Q: What surface of the target does the binder cover?

A: A mostly helical patch of a stress-response A/B barrel domain-containing protein from Frondihabitans, mixing nonpolar and charged side chains. Structures and binding outcomes here are all computed, not measured.

Q: The target sequence is: MTVKHIVIWKVAAADENERAAAIARIQGLLTSLVGQIDTIQSLTVGVNGIWPEKNADVTIVADFADFEGLETYQNDPRHLEVAGEIRALVSERTSIDYEY

The starting antibody Fv is: VH: DVQLQESGPSLVKPSQTLSLTCSVTGDSDTDTLWSWIRKFPGNRLEYMGYVRNKDNIYYNPSLKSRISITRDTSKNQYYLDLNSVTTEDTATYYCANLEKNYWGQGTLVTVSA VL: DIVLTQSPATLSVTPGNSVSLSCRASQSVNIWFHWYQQKSHESPRLLIKYITDRVSGIPSRFSGSGSGTDFTLSINSVETEDFGMYFCQQRNNLPTTFGGGTKLEIK

Predicted starting complex, target first:
């Protein structure tokens, strides 16, 4: 069994340059966790490419072996710091976690 | 504004337990890391550990089983206990939240007979 | 533990001149590298987080650079309030560790 972890964010900034900077910052923070937290089987970061008024801005798609591995990731101090940094940059967050 | 304030004794005798309190005002976040850090004479900084909640606590292995860090969310306080102190534990002790960039003023604790 | 080695131990500078402070990690710390300033009788003050990101309220004369294991804090046109201790910090591995410090003093 594998657990899929998906999170989608909308950045809070309205200015286009500030939005681009926030998106790049979120991407850099999330990708820095790859290879640092052993329970991550895969982790990719997606940036919205079309319909910015309608769509969210950034997503993470990650795989873990099980929900225990996901929980270990969620509790890692580096993840907690990244989550805090992202929380300051976004207005919306949606997530889903499922086995497949 | 957020303020962290260390309190406790400034003098502790060898073999006793050093006990400090960090009082936090202006932020009551329960999902972040609350740390203790000390600075020795000679400017060496040592990270001692953190508490997030009862199931997520870290202690620097250099302090082994001598250290305990606990939290009381109802008082918005967290605590350091360091057992069996020696003169080598003389330092300025800081409470801190590194992710949020909060630091207390620091309190000098001298271990002396 | 990851060892951070700062050099030089002391840096004497005339106000108005520029300086660079070096910090070297014993192994890669990815982006989890930060710079602090500490003046006498004060708590550490975060200057730069994540190698290059200047904290809000920190003057633009401070900048950070480097990657992996080799990092530099640059202070362009040093001012009298800049004198004091500077520490690097890594948070890639527990325990978090700090460098031994560089003292910036008036020449």

How are residues labelled?

A: HC and LC mark the binder's heavy and light chains; unmarked residues are the target's. Numbering is sequential along each chain. The baseline is the best design so far.

Q: Is the mutant with tyrosine in place of HC Arg52 predicted to hold the target more tightly?

A: Seemingly yes, by a large margin. In CDR-H2, arginine hydrogen-bonds to Asn75 and rests against Leu80. Tyrosine keeps only the Leu80 contact, so an uncharged ring probably suits this nonpolar spot, though contacts also shift around Glu81 and Ser32. This becomes the baseline.

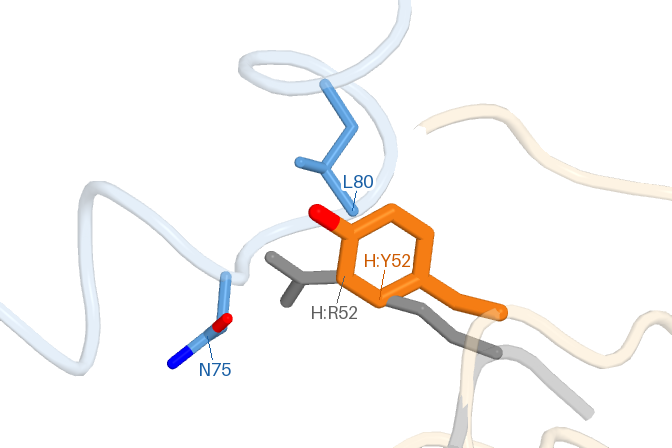
Tyrosine in place of HC Arg52 near Asn75 and Leu80, with the old side chain gray, the new orange and target residues blue. Only one of the repeated predictions is pictured each time, with dashes for its possible hydrogen bonds; only those that persist from model to model count as bonds in the text.

Q: What's the predicted verdict on serine in place of LC Asn30?

A: Indifferent: no real change. Either side chain only grazes Ser32 from CDR-L1, so little seems at stake. The baseline stays.

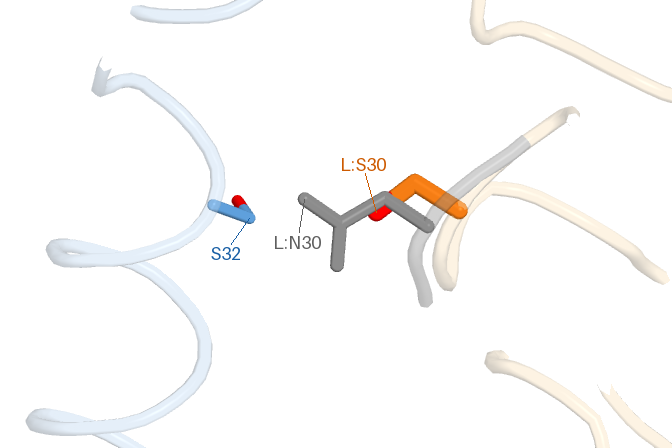
Serine in place of LC Asn30, near Ser32.

Q: Would glutamine in place of HC Glu99 be a step backward?

A: No, a predicted step forward. Glutamate in CDR-H3 lies against the likewise negative Glu81. Glutamine keeps that contact, reaches Gly84 and Glu85, and hydrogen-bonds to Glu85 and the Gly84 backbone. The amide presumably removes repulsion while supplying hydrogen-bond donors. It joins the baseline.

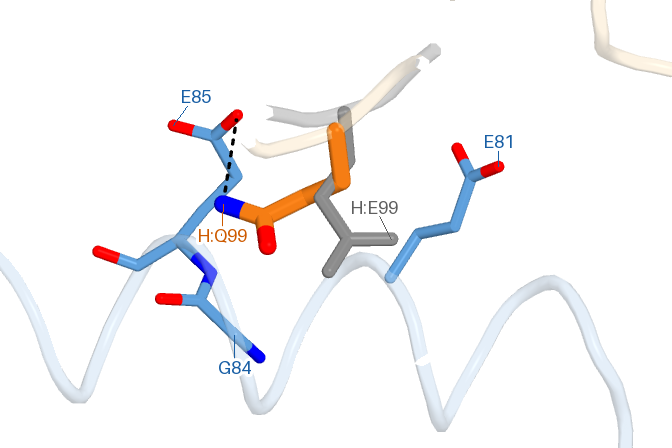
Glutamine in place of HC Glu99, near Glu81, Gly84 and Glu85.

Q: Tell me whether isoleucine in place of HC Leu33 leaves predicted binding better or worse.

A: Neither; it looks about equal. This CDR-H1 position loses touch with Glu81 but still covers Pro77 and Leu80, apparently the contacts that matter. Leucine stays.

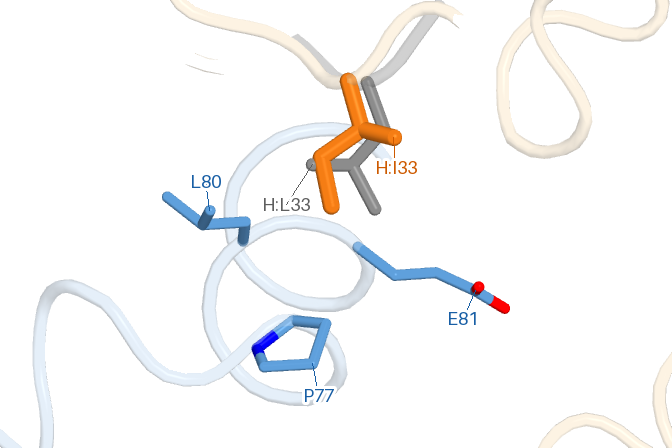
Isoleucine in place of HC Leu33, near Pro77, Leu80 and Glu81.

Q: Is the grip tighter with isoleucine in place of HC Leu33, glutamate in place of HC Lys54 and serine in place of LC Asn30?

A: Seemingly not; the predicted grip stays similar. Isoleucine behaves as before, HC position 54 has no lasting target contact either way, and serine merely brushes Gln36. None is kept.

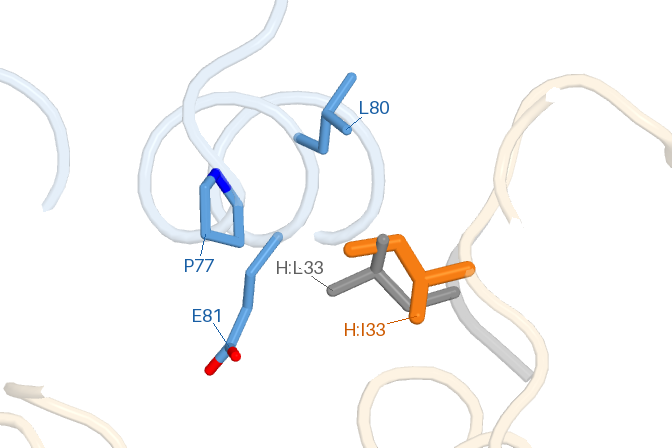
Isoleucine in place of HC Leu33, beside Pro77, Leu80 and Glu81.

Q: What's the verdict on histidine in place of HC Asn56?

A: Unfavorable: much weaker predicted binding. Histidine preserves this CDR-H2 residue's hydrogen bond to the Asn75 backbone and adds packing there. However, HC Leu33 loses Pro77, and HC Gln99 stops packing against Gly84 and Glu85. The bulkier ring may displace the heavy chain, a cost that new Arg87 contacts don't repay. Asparagine stays.

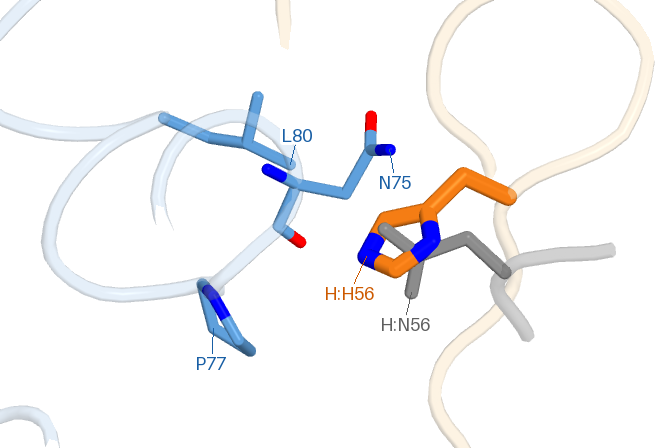
Histidine in place of HC Asn56, near Asn75, Pro77 and Leu80.

Q: On the present baseline, would serine in place of LC Asn30 alone be a step backward?

A: No, more like standing still in the predictions. Asparagine skims Ser32 and Gln36, serine only Ser32, and such glancing contact seems dispensable. The swap is dropped.

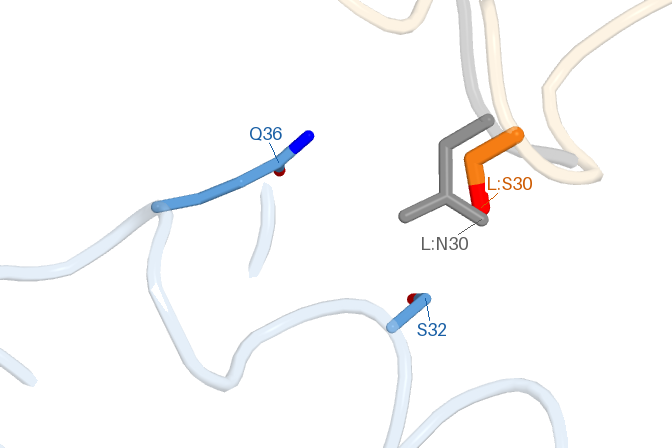
Serine in place of LC Asn30, near Ser32 and Gln36.

Q: Is binding better or worse with arginine in place of HC Gln99, isoleucine in place of LC Lys49 and tyrosine in place of LC Arg91?

A: Far worse, by prediction. The LC swaps remove salt bridges from framework position 49 to Glu85 and from CDR-L3 position 91 to Glu81. The new HC arginine loses the Glu85 hydrogen bond and approaches the positive Arg87. Poorer charge matching is a likely cause, though no single swap can be blamed. All are discarded.

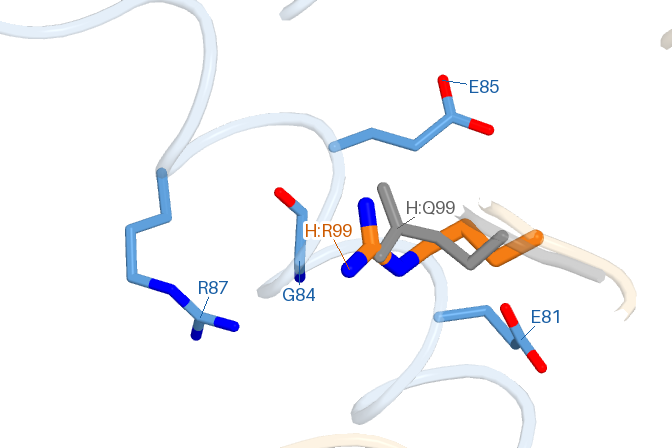
Arginine in place of HC Gln99, near Glu81, Gly84, Glu85 and Arg87.

Q: Does the binder hold on more tightly with glycine in place of HC Asp29, aspartate in place of HC Tyr50 and phenylalanine in place of HC Tyr52?

A: Seemingly not; its predicted grip loosens sharply, and no reliable binding pose emerges. In the baseline, HC Asp29 hardly reaches Arg87, while the tyrosines cover Pro77 and Leu80. A charge facing Pro77 could be costly, but the swaps aren't separated. The baseline stands.

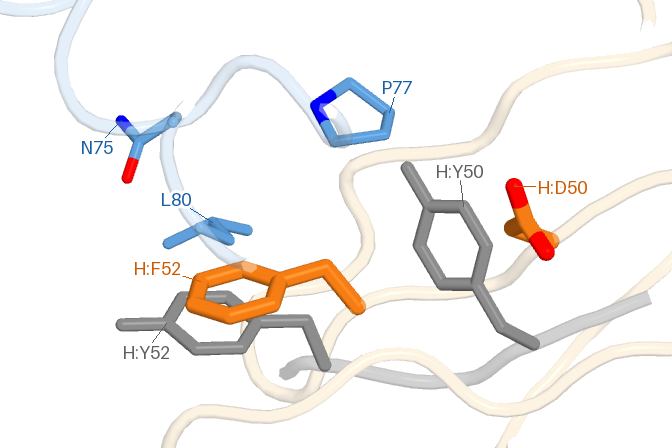
Phenylalanine in place of HC Tyr52 and aspartate in place of HC Tyr50, near Asn75, Pro77 and Leu80.

Q: What's the verdict on glutamate in place of HC Lys54 alone?

A: Indifferent: no real change is predicted. Neither residue engages the target steadily from this CDR-H2 position, which probably explains why reversing the charge matters so little. Lysine stays.

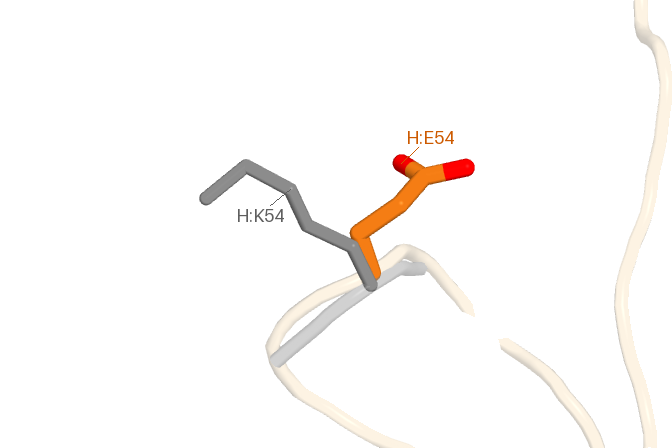
Glutamate in place of HC Lys54, with no target residue close enough to draw.

Q: Would valine in place of HC Asp31 be a step backward?

A: Yes, predicted binding worsens. Aspartate in CDR-H1 meets Arg87 through both a backbone hydrogen bond and a salt bridge. Valine retains only the former, suggesting that the charge pair contributes. Aspartate stays.

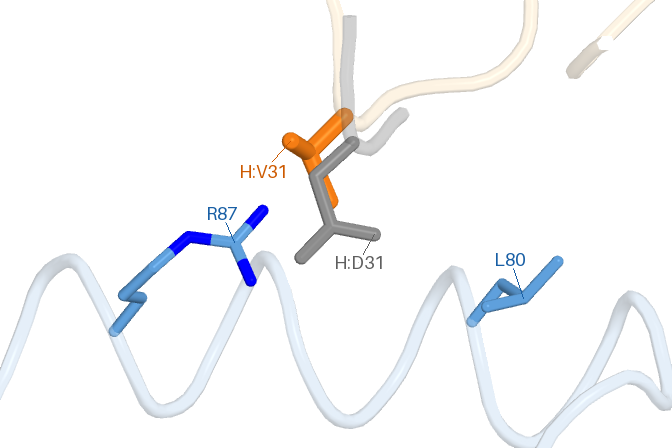
Valine in place of HC Asp31, near Leu80 and Arg87.

Q: Tell me whether isoleucine in place of LC Val55 makes binding better or worse.

A: Neither; predicted binding is about equal. This conservative CDR-L2 swap has no persistent target contact before or after, and isn't kept.

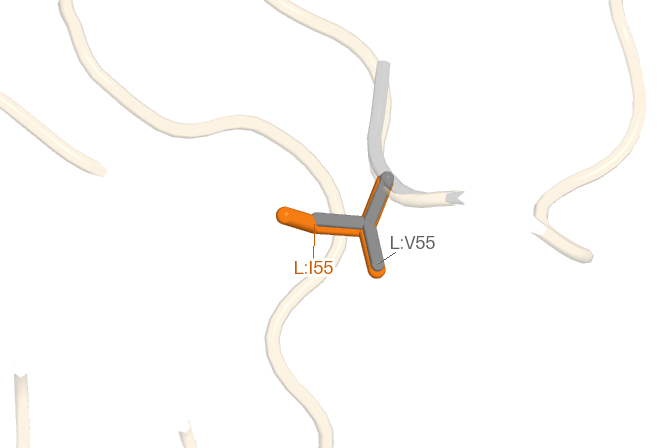
Isoleucine in place of LC Val55, with no target residue close enough to draw.

Q: Does the hold tighten with asparagine in place of HC Asp31, tryptophan in place of HC Tyr50 and tyrosine in place of HC Gln99?

A: Seemingly not; it is predicted to loosen greatly, with no trustworthy placement on the target. The original residues pair with Arg87, cover Pro77 and hydrogen-bond to Gly84 and Glu85. Losing a charge while adding two larger rings may spoil the fit, but individual effects are unknown. None carries forward.

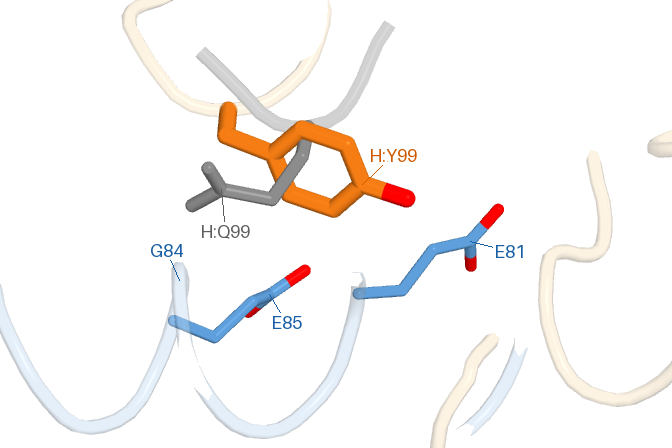
Tyrosine in place of HC Gln99, near Glu81, Gly84 and Glu85.

Q: What's the verdict on glutamine in place of LC Trp32, glutamate in place of LC Asp53 and leucine in place of LC Asn92?

A: Indifferent: predicted binding hardly changes. Glutamine gives up tryptophan's Ser32 hydrogen bond and its packing against Glu81 and Val82. Glutamate keeps the Arg25 salt bridge and adds packing. Leucine trades a Gln36 hydrogen bond for packing there and a backbone hydrogen bond to Arg78. Gains may offset losses, and the baseline stays.

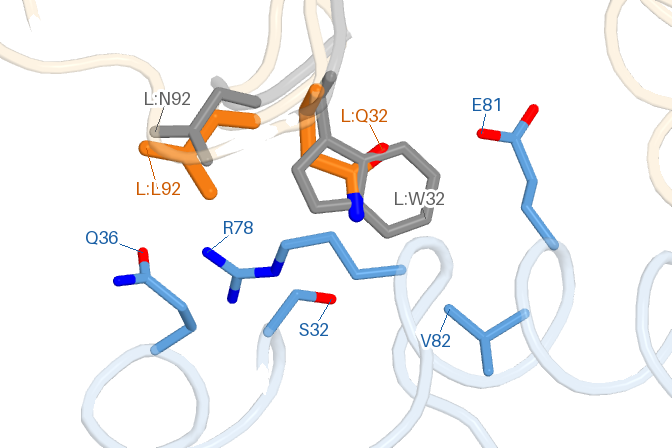
Glutamine in place of LC Trp32 and leucine in place of LC Asn92, near Ser32, Gln36, Arg78, Glu81 and Val82.

Q: Would tyrosine in place of HC Leu33 be a step backward?

A: Yes, predicted binding worsens greatly. Tyrosine gains a hydrogen bond to Glu81 but abandons Pro77 and Leu80, and neighboring contacts with Glu85 and Arg87 fall away. Since isoleucine is tolerated, the site seems to need a compact nonpolar side chain. Tyrosine is discarded.

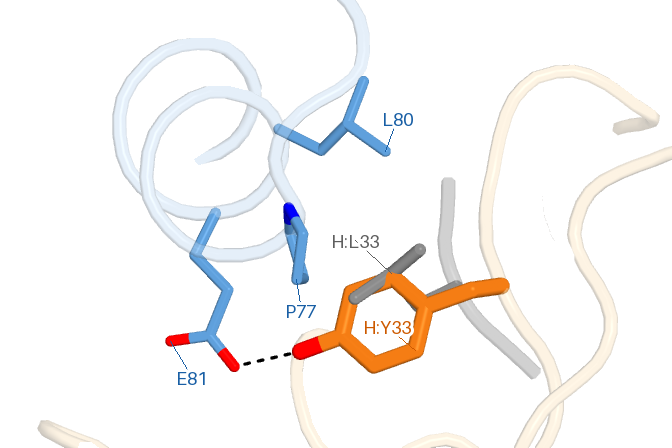
Tyrosine in place of HC Leu33, near Pro77, Leu80 and Glu81.

Q: Is binding better or worse with isoleucine in place of HC Leu33, phenylalanine in place of LC Trp32 and serine in place of LC Thr96?

A: Better, by prediction. Phenylalanine loses the Ser32 hydrogen bond but adds Arg78 to its contacts with Glu81 and Val82. Nearby, LC Asn30 bonds to the Ser32 backbone, and LC Tyr50 moves its hydrogen bond from Glu85 to Glu81. Isoleucine, neutral alone, still covers Pro77 and Leu80, while neither residue at LC position 96 steadily meets the target. The smaller ring may fit better, but no swap can be credited individually. All three enter the baseline.

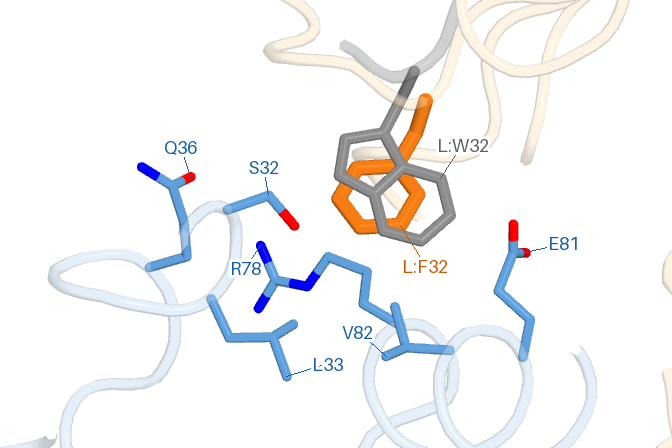
Phenylalanine in place of LC Trp32, near Ser32, Leu33, Gln36, Arg78, Glu81 and Val82.

Q: Which design is best overall?

A: That one, carrying HC Ile33, Tyr52 and Gln99 with LC Phe32 and Ser96. Its interface is confidently modelled, and its predicted binding is far stronger than the starting design's.

Its sequence is: VH: DVQLQESGPSLVKPSQTLSLTCSVTGDSDTDTIWSWIRKFPGNRLEYMGYVYNKDNIYYNPSLKSRISITRDTSKNQYYLDLNSVTTEDTATYYCANLQKNYWGQGTLVTVSA VL: DIVLTQSPATLSVTPGNSVSLSCRASQSVNIFFHWYQQKSHESPRLLIKYITDRVSGIPSRFSGSGSGTDFTLSINSVETEDFGMYFCQQRNNLPSTFGGGTKLEIK

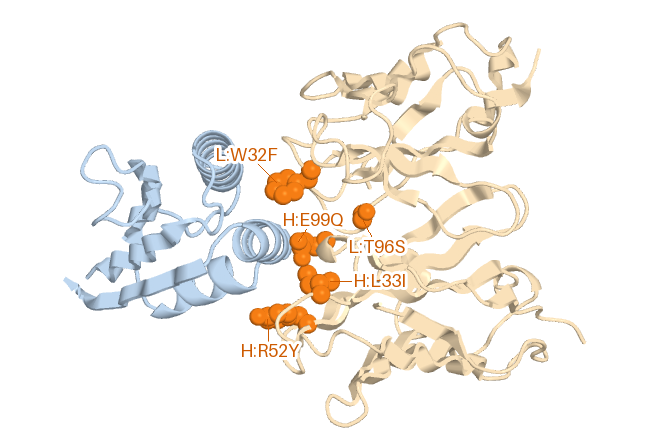
The whole final complex, with the target pale blue, the binder pale orange and side chains that differ from the start as orange spheres.

Q: What does this target want from a binder?

A: The predictions favor nonpolar cover over Pro77 and Leu80, from leucine or isoleucine at HC position 33 and tyrosines at HC positions 50 and 52. They favor small, neutral amides at HC position 56, beside the Asn75 backbone, and HC position 99, beside Gly84 and Glu85.

The best design also matches charges: HC Asp31 with Arg87, LC Asp53 with Arg25, LC Lys49 with Glu85 and LC Arg91 with Glu81. Only the first pair is tested alone. Aromatic LC Phe32 and LC Tyr50 cover the stretch around Val82 and Leu29.

The predictions argue against tyrosine at HC position 33, histidine at HC position 56, a negative charge at HC position 99, and removing the Arg87 salt bridge.